# Designing a minibinder for bacterial 8-oxo-dGTP diphosphatase

This site on bacterial 8-oxo-dGTP diphosphatase poses a problem of mixed chemistry. Nonpolar side chains lie among charged ones and exposed backbone groups, so a binder must cover greasy surface while accommodating polar atoms that would otherwise bond to water. All structures and binding effects described here come from a computer model, not from measurement.

Target sequence: MICRRGQYLLCKRPDGKRHGGLWEFPGGKLETGEDHFAAAKRELLEELSLKVTVCGDSLHSVADPQSPFIVDFVLTKVEGTPKLHEHQALLWVNADELSSLALAPSDKKFVQERKEVLKEIAERNMESEINE

Starting binder, 82 residues: SEKVFELANELVEALSKKDREVYSAAAEEFAKKNDFDPDKDPMSNEEQIEFVDILLKYFKKNSPDDFPKLKKMLEKIKKELQ

Predicted starting complex, target first:
């Protein structure tokens, strides 16, 4: 997950793929033996041309009802401007607006269960950027 | 399947860090055995049942202390799929 100026980056899945046309937080699955920082660096560079500089711990883990893989949600700090390599669109979304997006099932469950944490993170992010 | 999704998330929430590694190993075996492409198609009910059986095998062998609890949760998921 990426938060800038109090907003989250959401990416729209390609129509030809599973959950096509639904919105998700960018990233990928944690592979066996890979830590969150390594996974985030690999995935965000490949998907969006973003350089990960900080990776937090898992905020939440959700079962993916369509695959055997667990989805982990982690906050990252990144450098660069997002470039779409795999997704068809992107949006910067306020925390209050996340639940109004047509989210993929795991992302929807995460937003529903962590709504207040997401609001707090966005508020702290906005304060940090203003004070810097 | 909403019930299955809820039960699956209860299982995930119950996993220790070590149990998460065991889960991931089972997921990799399932994906290789079935040539599973997470970007193409969802698991069928039969595939979900097969994955539950692989998880039962892996937790029994590799997480014996947690297996009684994890077994109960996995059997509840399997029953809901049938």
């Amino acid at each position: 997950m990426i938060c800038r100026r109090g907003q989250y980056l959401l990416c729209k899945r390609p129509d030809g793929k599973r959950h096509g046309g639904l919105w998700e937080f960018p990233g990928g699955k944690l592979e066996t033996g890979e830590d969150h920082f390594a996974a985030a660096k690999r995935e965000l560079l490949e998907e969006l041309s973003l350089k990960v500089t900080v990776c937090g711990d898992s905020l939440h883990s959700v079962a993916d009802p369509q695959s055997p893989f667990i989805v982990d949600f982690v906050l990252t700090k990144v450098e660069g401007t997002p470039k779409l390599h795999e997704h068809q669109a992107l949006l910067w979304v306020n925390a209050d607006e996340l639940s109004s997006l047509a989210l993929a099932p795991s992302d929807k469950k995460f937003v529903q269960e962590r709504k207040e944490v997401l609001k707090e993170i966005a508020e702290r992010n906005m304060e940090s950027e203003i004070n810097e | 399947s909403e019930k299955v999704f809820e039960l699956a998330n209860e299982l995930v929430e119950a996993l220790s860090k070590k149990d998460r590694e065991v889960y991931s190993a089972a997921a990799e075996e399932f994906a290789k055995k079935n040539d599973f492409d997470p970007d193409k198609d969802p698991m069928s009910n039969e595939e979900q049942i097969e994955f539950v059986d692989i998880l039962l095998k892996y937790f029994k062998k590799n997480s014996p202390d947690d297996f009684p609890k994890l077994k109960k949760m996995l059997e509840k998921i399997k029953k809901e799929l049938q």

Each trial makes one or more replacements in the baseline, the best binder so far, and is judged against it.

## The binder's loop and neighboring helices

Q: Trial 1 combines A25T in helix 2 with D39S and M43N in the following loop. How does the binder fare?

A: Predicted affinity decreases. In the baseline, binder Asp39 forms salt bridges with target Arg13 and Lys17, binder Met43 lies against target Gln66, Ser67 and Pro68, and binder Ala25 has no lasting contact. The model cannot place the variant reliably, so lost charge pairing and packing are only possible causes.

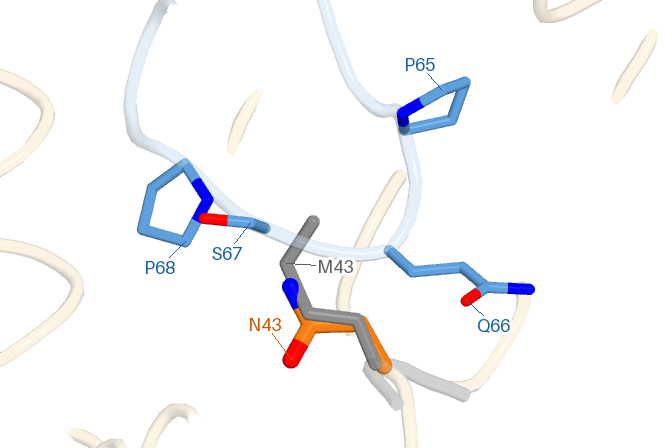
M43N beside target Pro65, Gln66, Ser67 and Pro68, with the old side chain gray, the new one orange and target residues blue. The close-ups each come from a single predicted structure, whose polar contacts are dashed; some don't hold up in repeat predictions, and the text doesn't count them.

Q: What does M43I do alone in trial 2?

A: It gives a poorer predicted binder. Ile43 keeps the backbone hydrogen bond to target Gln66 and still touches Gln66 and Ser67, but not Pro68. The shorter, branched side chain probably lacks methionine's reach.

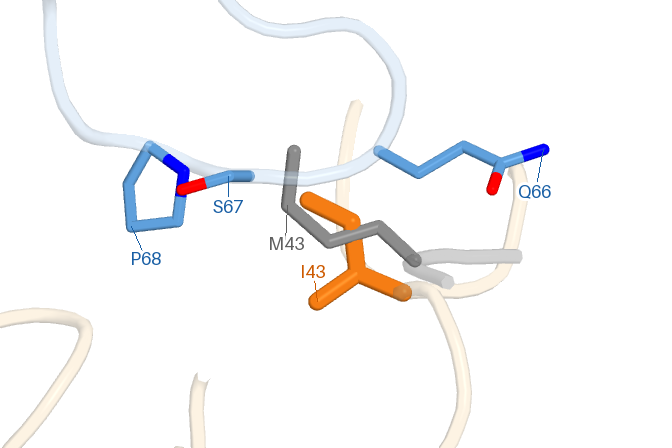
M43I with target Gln66, Ser67 and Pro68.

Q: Trial 3 makes L15F, just after helix 1. What follows?

A: The replacement is predicted to be harmless, and the baseline stays. Either side chain only grazes target Ile70. Contacts shift elsewhere, with binder Val4 meeting target Pro65 and binder Val12 leaving target Ala63, for no net benefit.

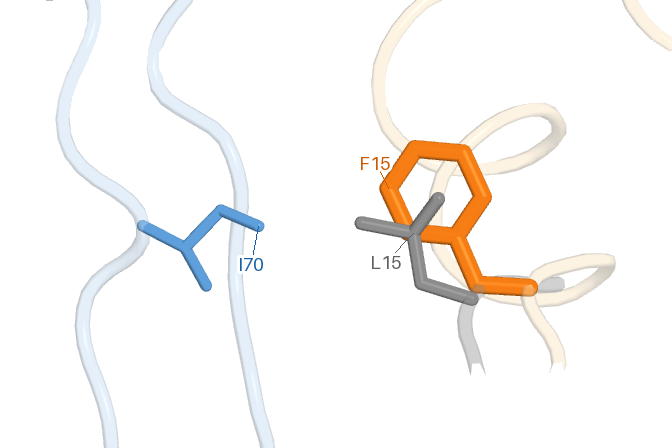
L15F with target Ile70.

Q: How does F30W, in helix 2, perform in trial 4?

A: Predicted affinity increases, and Trp30 joins the baseline. Both rings rest on target Pro68, but the larger indole may cover the proline better. It may also settle the wider interface, since binder Tyr23 gains packing against that proline and binder Phe5 against target Ala63 and Pro105.

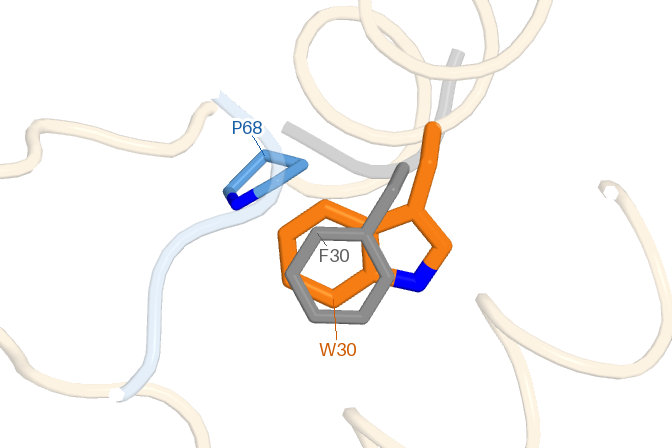
F30W with target Pro68.

Q: Trial 5 makes L15N, just after helix 1. What follows?

A: The variant is far less likely to bind, by the model, and has no dependable bound arrangement. Leu15 hardly meets target Ile70, so direct contacts do not explain the drop. Since phenylalanine is tolerated here, the binder may need a nonpolar residue to support its own fold.

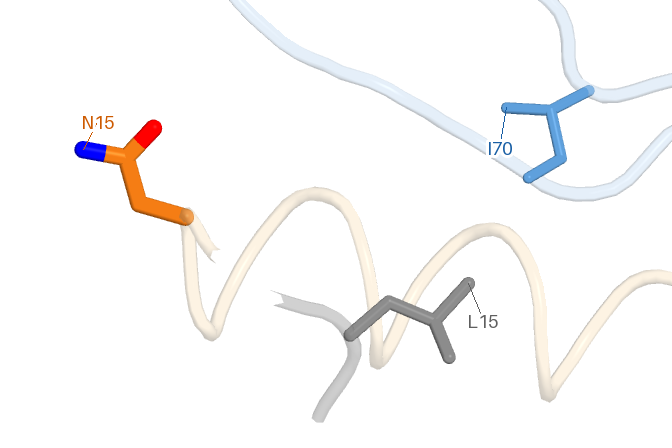
L15N near target Ile70, with the variant superimposed on the earlier design's pose.

## Along the target's strands and the loop between them

Q: Trial 6 brings together N9W in helix 1, R20H in helix 2 and P42S in the loop. What is the effect?

A: Predicted affinity decreases sharply. Trp9 lies against target Val62 and Lys109 but lacks asparagine's hydrogen bond to the Ala63 backbone. His20 still touches target Ile70, yet loses arginine's bond to Ser61 and trades the Asp72 salt bridge for a hydrogen bond. Ser42, like proline, contacts target Gln66. The polar losses are plausible causes, though none is isolated.

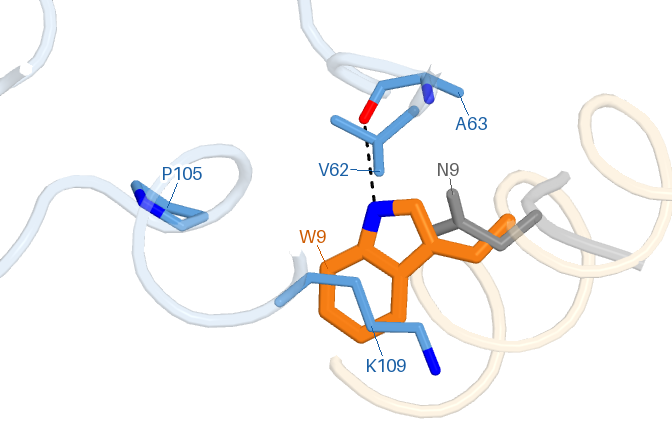
N9W with target Val62, Ala63, Pro105 and Lys109.

Q: Trial 7 brings together A8R in helix 1, K17P in helix 2 and P42Y in the loop. What is the effect?

A: The result is a better predicted binder, and all three replacements enter the baseline. Where Ala8 only brushes target Ala63, Arg8 packs against it and hydrogen-bonds to the backbone of target Asp64, Ser67 and Phe69. Tyr42 keeps proline's contact with target Gln66, adding packing with Arg18 and a bond to the His19 backbone. Binder position 17 has no persistent contact either way. Longer side chains reaching backbone groups may explain the gain, but the credit cannot be divided.

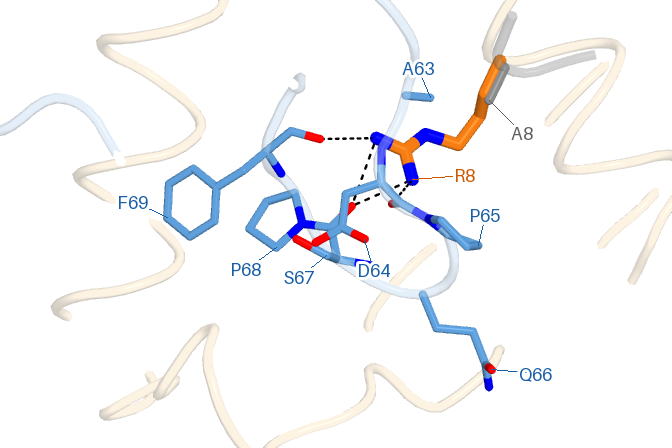
A8R with target residues Ala63 through Phe69.

Q: What happens with Y23L, in helix 2, in trial 8?

A: Predicted affinity is about level, so Tyr23 stays. Leucine keeps contact with target Ile70 but gives up both the packing and the backbone hydrogen bond at target Pro68. Those interactions appear dispensable in this baseline.

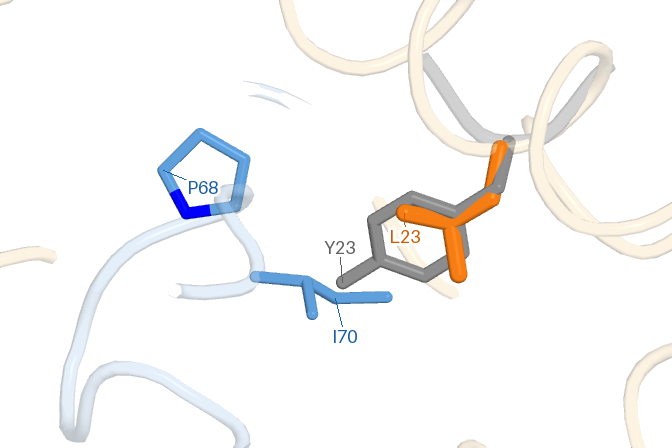
Y23L with target Pro68 and Ile70.

Q: Trial 9 makes R8Q and V12A in helix 1, with L15K just beyond. How does the design respond?

A: The set is predicted to be very harmful. Gln8 retains arginine's backbone hydrogen bonds, but Ala12 keeps only target Ser61, losing valine's contacts with Ala63 and Ile70. Lys15 loses leucine's faint touch on target Ile70, and binder Asn9 no longer bonds to target Ala63. Reduced nonpolar bulk at position 12 and a charge at position 15 are both suspects.

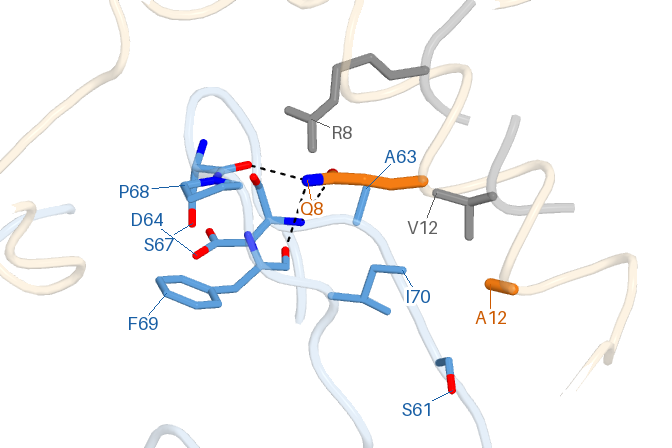
R8Q and V12A with target Ser61, Ala63, Asp64 and Ser67 through Ile70, with the old binder superimposed on the new pose.

## Charged patches and nearby packing

Q: Trial 10 joins E28D and A31I in helix 2 with D39R in the loop. What results?

A: By the model, binding is about as likely as before, and the baseline stands. Arg39 keeps the backbone bond to target Arg18 and adds a salt bridge to Glu86. Ile31 extends alanine's contact with target Phe69 to Pro68, but binder Ala27 loses both. Asp28 drops faint contacts with target Thr32 and Phe69. Gains and losses may cancel.

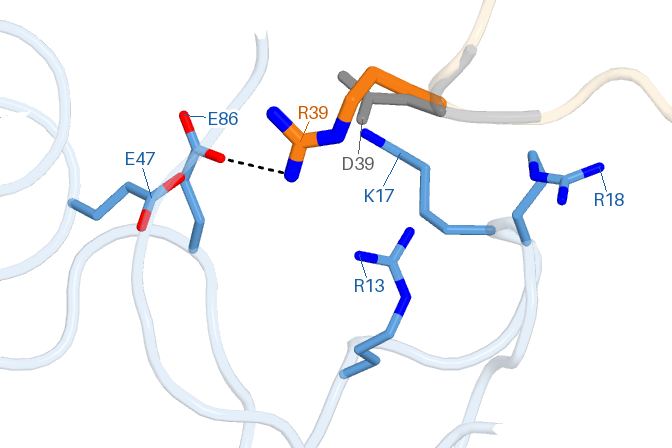
D39R with target Arg13, Lys17, Arg18, Glu47 and Glu86.

Q: In trial 11, what comes of R8Q and E13K in helix 1, plus F51H in helix 3?

A: Predicted affinity hardly moves, and none is kept. Lys13 turns a like-charge encounter with target Glu113 into a salt bridge, while Gln8 this time loses arginine's backbone bonds. His51 rests on target Pro68 as phenylalanine does. Better charge pairing might offset the lost bonds, or both might matter little.

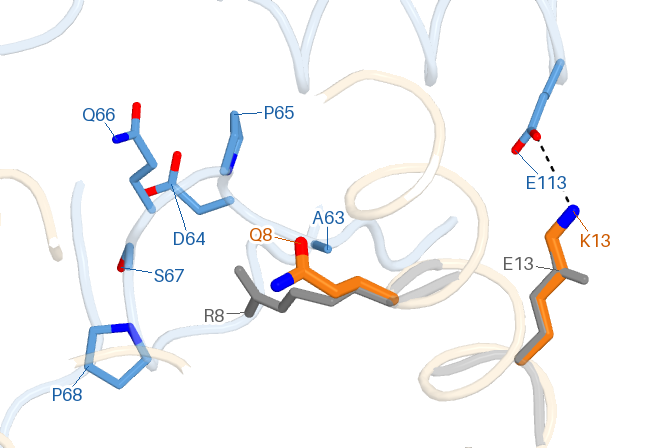
R8Q and E13K with target Ala63 through Pro68 and Glu113.

Q: How does F5L, in helix 1, perform in trial 12?

A: It is predicted to be harmful. Phe5 spans target Val62, Ala63, Pro65, Pro105 and Lys109, whereas leucine reaches only Ala63 and Pro65. The broad ring seems to bridge the target's strand and helix in a way the smaller side chain cannot.

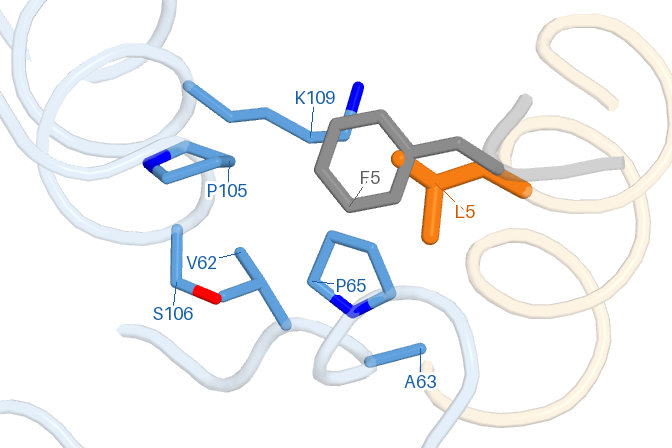
F5L with target Val62, Ala63, Pro65, Pro105, Ser106 and Lys109.

Q: Trial 13 makes D41G in the loop. What is the outcome?

A: Predicted binding is essentially unchanged, and Asp41 remains. The hydrogen bond to target Arg18 comes from the binder's backbone, which glycine also supplies.

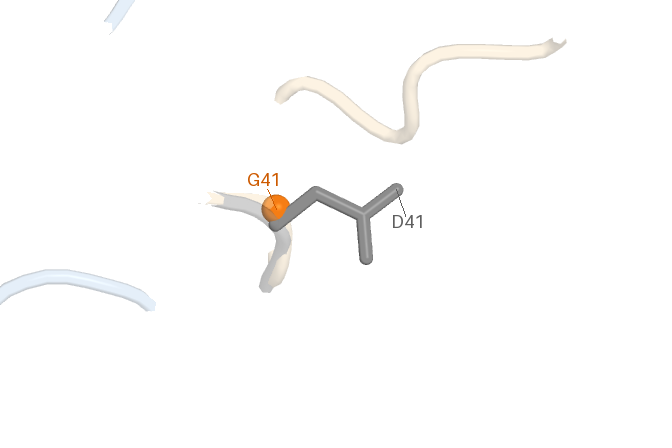
D41G, with no target residue near enough to be drawn.

Q: What does D39E, also in the loop, do in trial 14?

A: It is predicted to be harmless and is not adopted. The longer glutamate adds a salt bridge with target Arg13 while preserving the backbone bond to Arg18. Competition from water may leave that charge pair worth little.

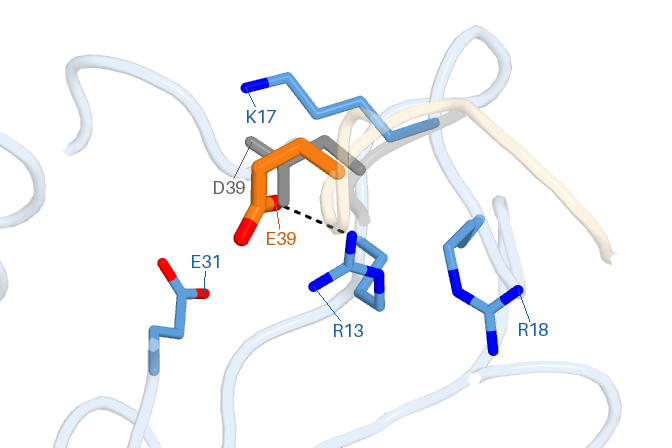
D39E with target Arg13, Lys17, Arg18 and Glu31.

## Around target Pro68, Phe69 and Ile70

Q: Trial 15 adds a hydroxyl in the loop through F36Y. What follows?

A: Predicted affinity holds steady, as does the baseline. Both rings lie against target Ser67, Pro68 and Phe69, and the hydroxyl finds no new partner on the target.

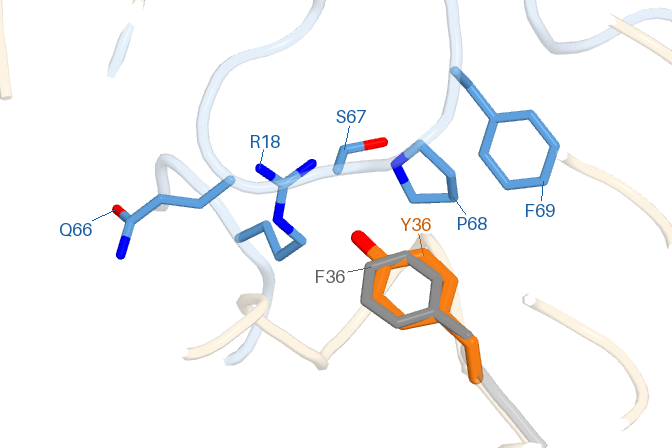
F36Y with target Arg18 and Gln66 through Phe69.

Q: What is the effect of A27L, in helix 2, in trial 16?

A: The variant is a comparable predicted binder, so Ala27 stays. Leucine touches target Pro68 and Phe69 just as alanine does, while binder Ala31 loses contact with that phenylalanine. Extra bulk may simply redistribute the packing.

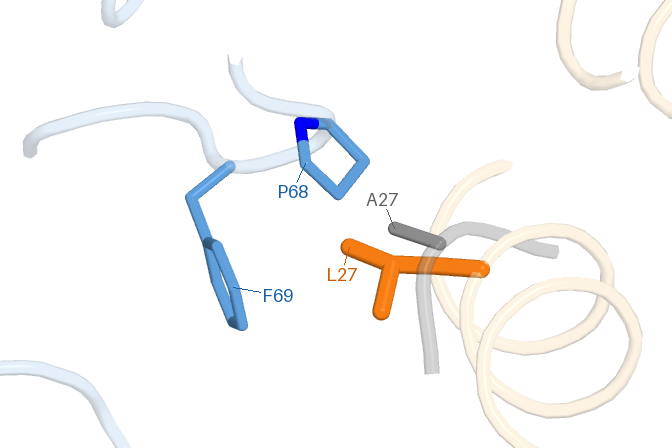
A27L with target Pro68 and Phe69.

Q: Trial 17 makes F36L in the loop. How does it fare?

A: The model finds binding about equally likely, and Phe36 is retained. Leucine gives up target Ser67 but still covers Pro68 and Phe69. A nonpolar side chain seems sufficient here, with or without a ring.

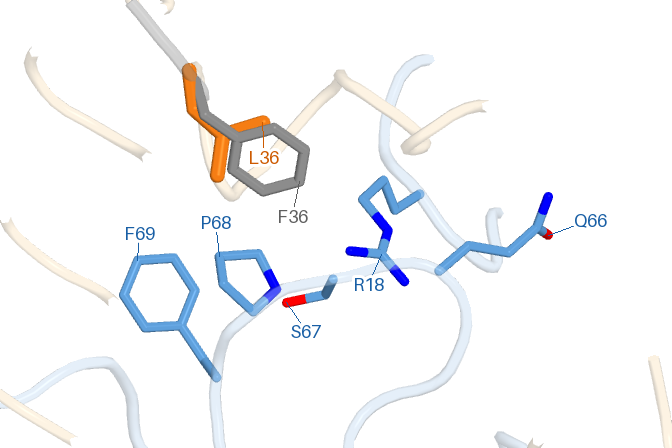
F36L with target Arg18 and Gln66 through Phe69.

Q: Trial 18 combines R20P and Y23F in helix 2 with F51Y in helix 3. What results?

A: Predicted affinity decreases. Pro20 loses arginine's contacts with target Ser61, Ile70 and Asp72. Phe23 keeps target Ile70 but leaves Pro68, which Tyr51 touches as phenylalanine does. Because Y23L sheds the same contacts at little cost, R20P is the likelier cause, though it is not tested alone.

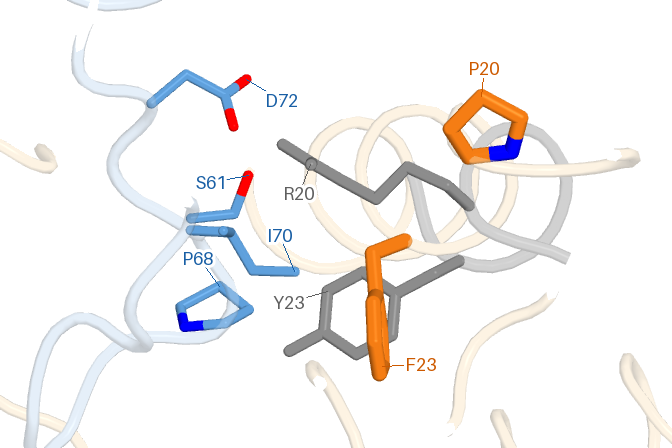
Y23F and R20P with target Ser61, Pro68, Ile70 and Asp72.

Q: Trial 19 combines V12F in helix 1, E28D in helix 2 and K40E in the loop. What results?

A: This design is less likely to bind, by the model. Phe12 keeps target Ala63 and Ile70 but exchanges Ser61 for Val62. Glu40 forms a salt bridge with target Lys17, where lysine only skims target Arg18, and binder position 28 remains marginal. The ring may be too large for valine's place, but the contacts do not settle the cause.

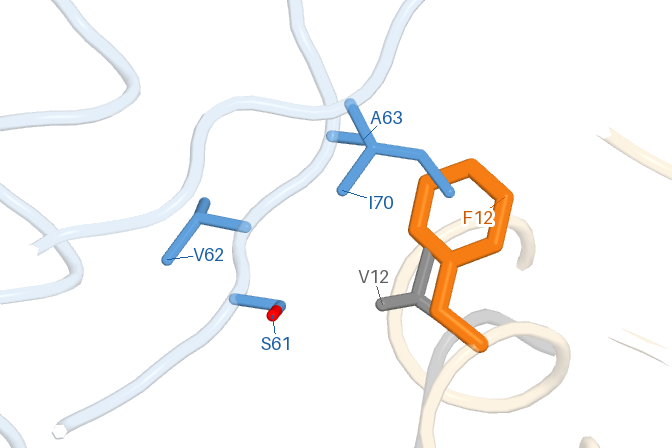
V12F with target Ser61, Val62, Ala63 and Ile70.

## The whole interface

The best design comes from trial 7 and carries A8R, K17P, F30W and P42Y. It is a far better predicted binder than the starting design, and the model is confident of its interface.

Final sequence: SEKVFELRNELVEALSPKDREVYSAAAEEWAKKNDFDPDKDYMSNEEQIEFVDILLKYFKKNSPDDFPKLKKMLEKIKKELQ

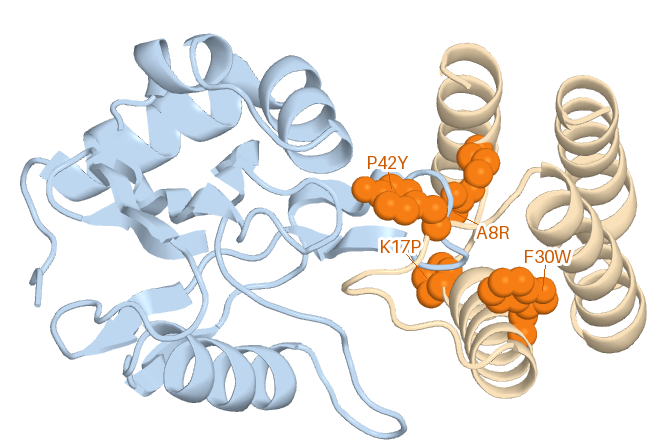
The final complex, with the target pale blue, the binder pale orange and side chains that differ from the start as orange spheres.

The predictions favor a nonpolar cradle around target Pro68, with tryptophan at binder position 30 and a long, flexible methionine at 43. They also favor phenylalanine at binder position 5, spanning the target's strand and helix. Single replacements support each of these choices.

Evidence from combined replacements is less direct. It favors binder Arg8, Asn9 and Tyr42 as hydrogen-bond partners for the target's backbone, binder Arg20 opposite target Ser61 and Asp72, and a medium-sized nonpolar residue such as valine at binder position 12.

Binder positions 23, 27, 36, 39 and 41 tolerate the single replacements tried, and no variant with an added salt bridge improves predicted affinity. The changes to avoid, by the model, are a polar residue at binder position 15, reduced reach at 5 or 43 and, less certainly, a much smaller or larger residue at 12 or the loss of polar contacts at 9 and 20.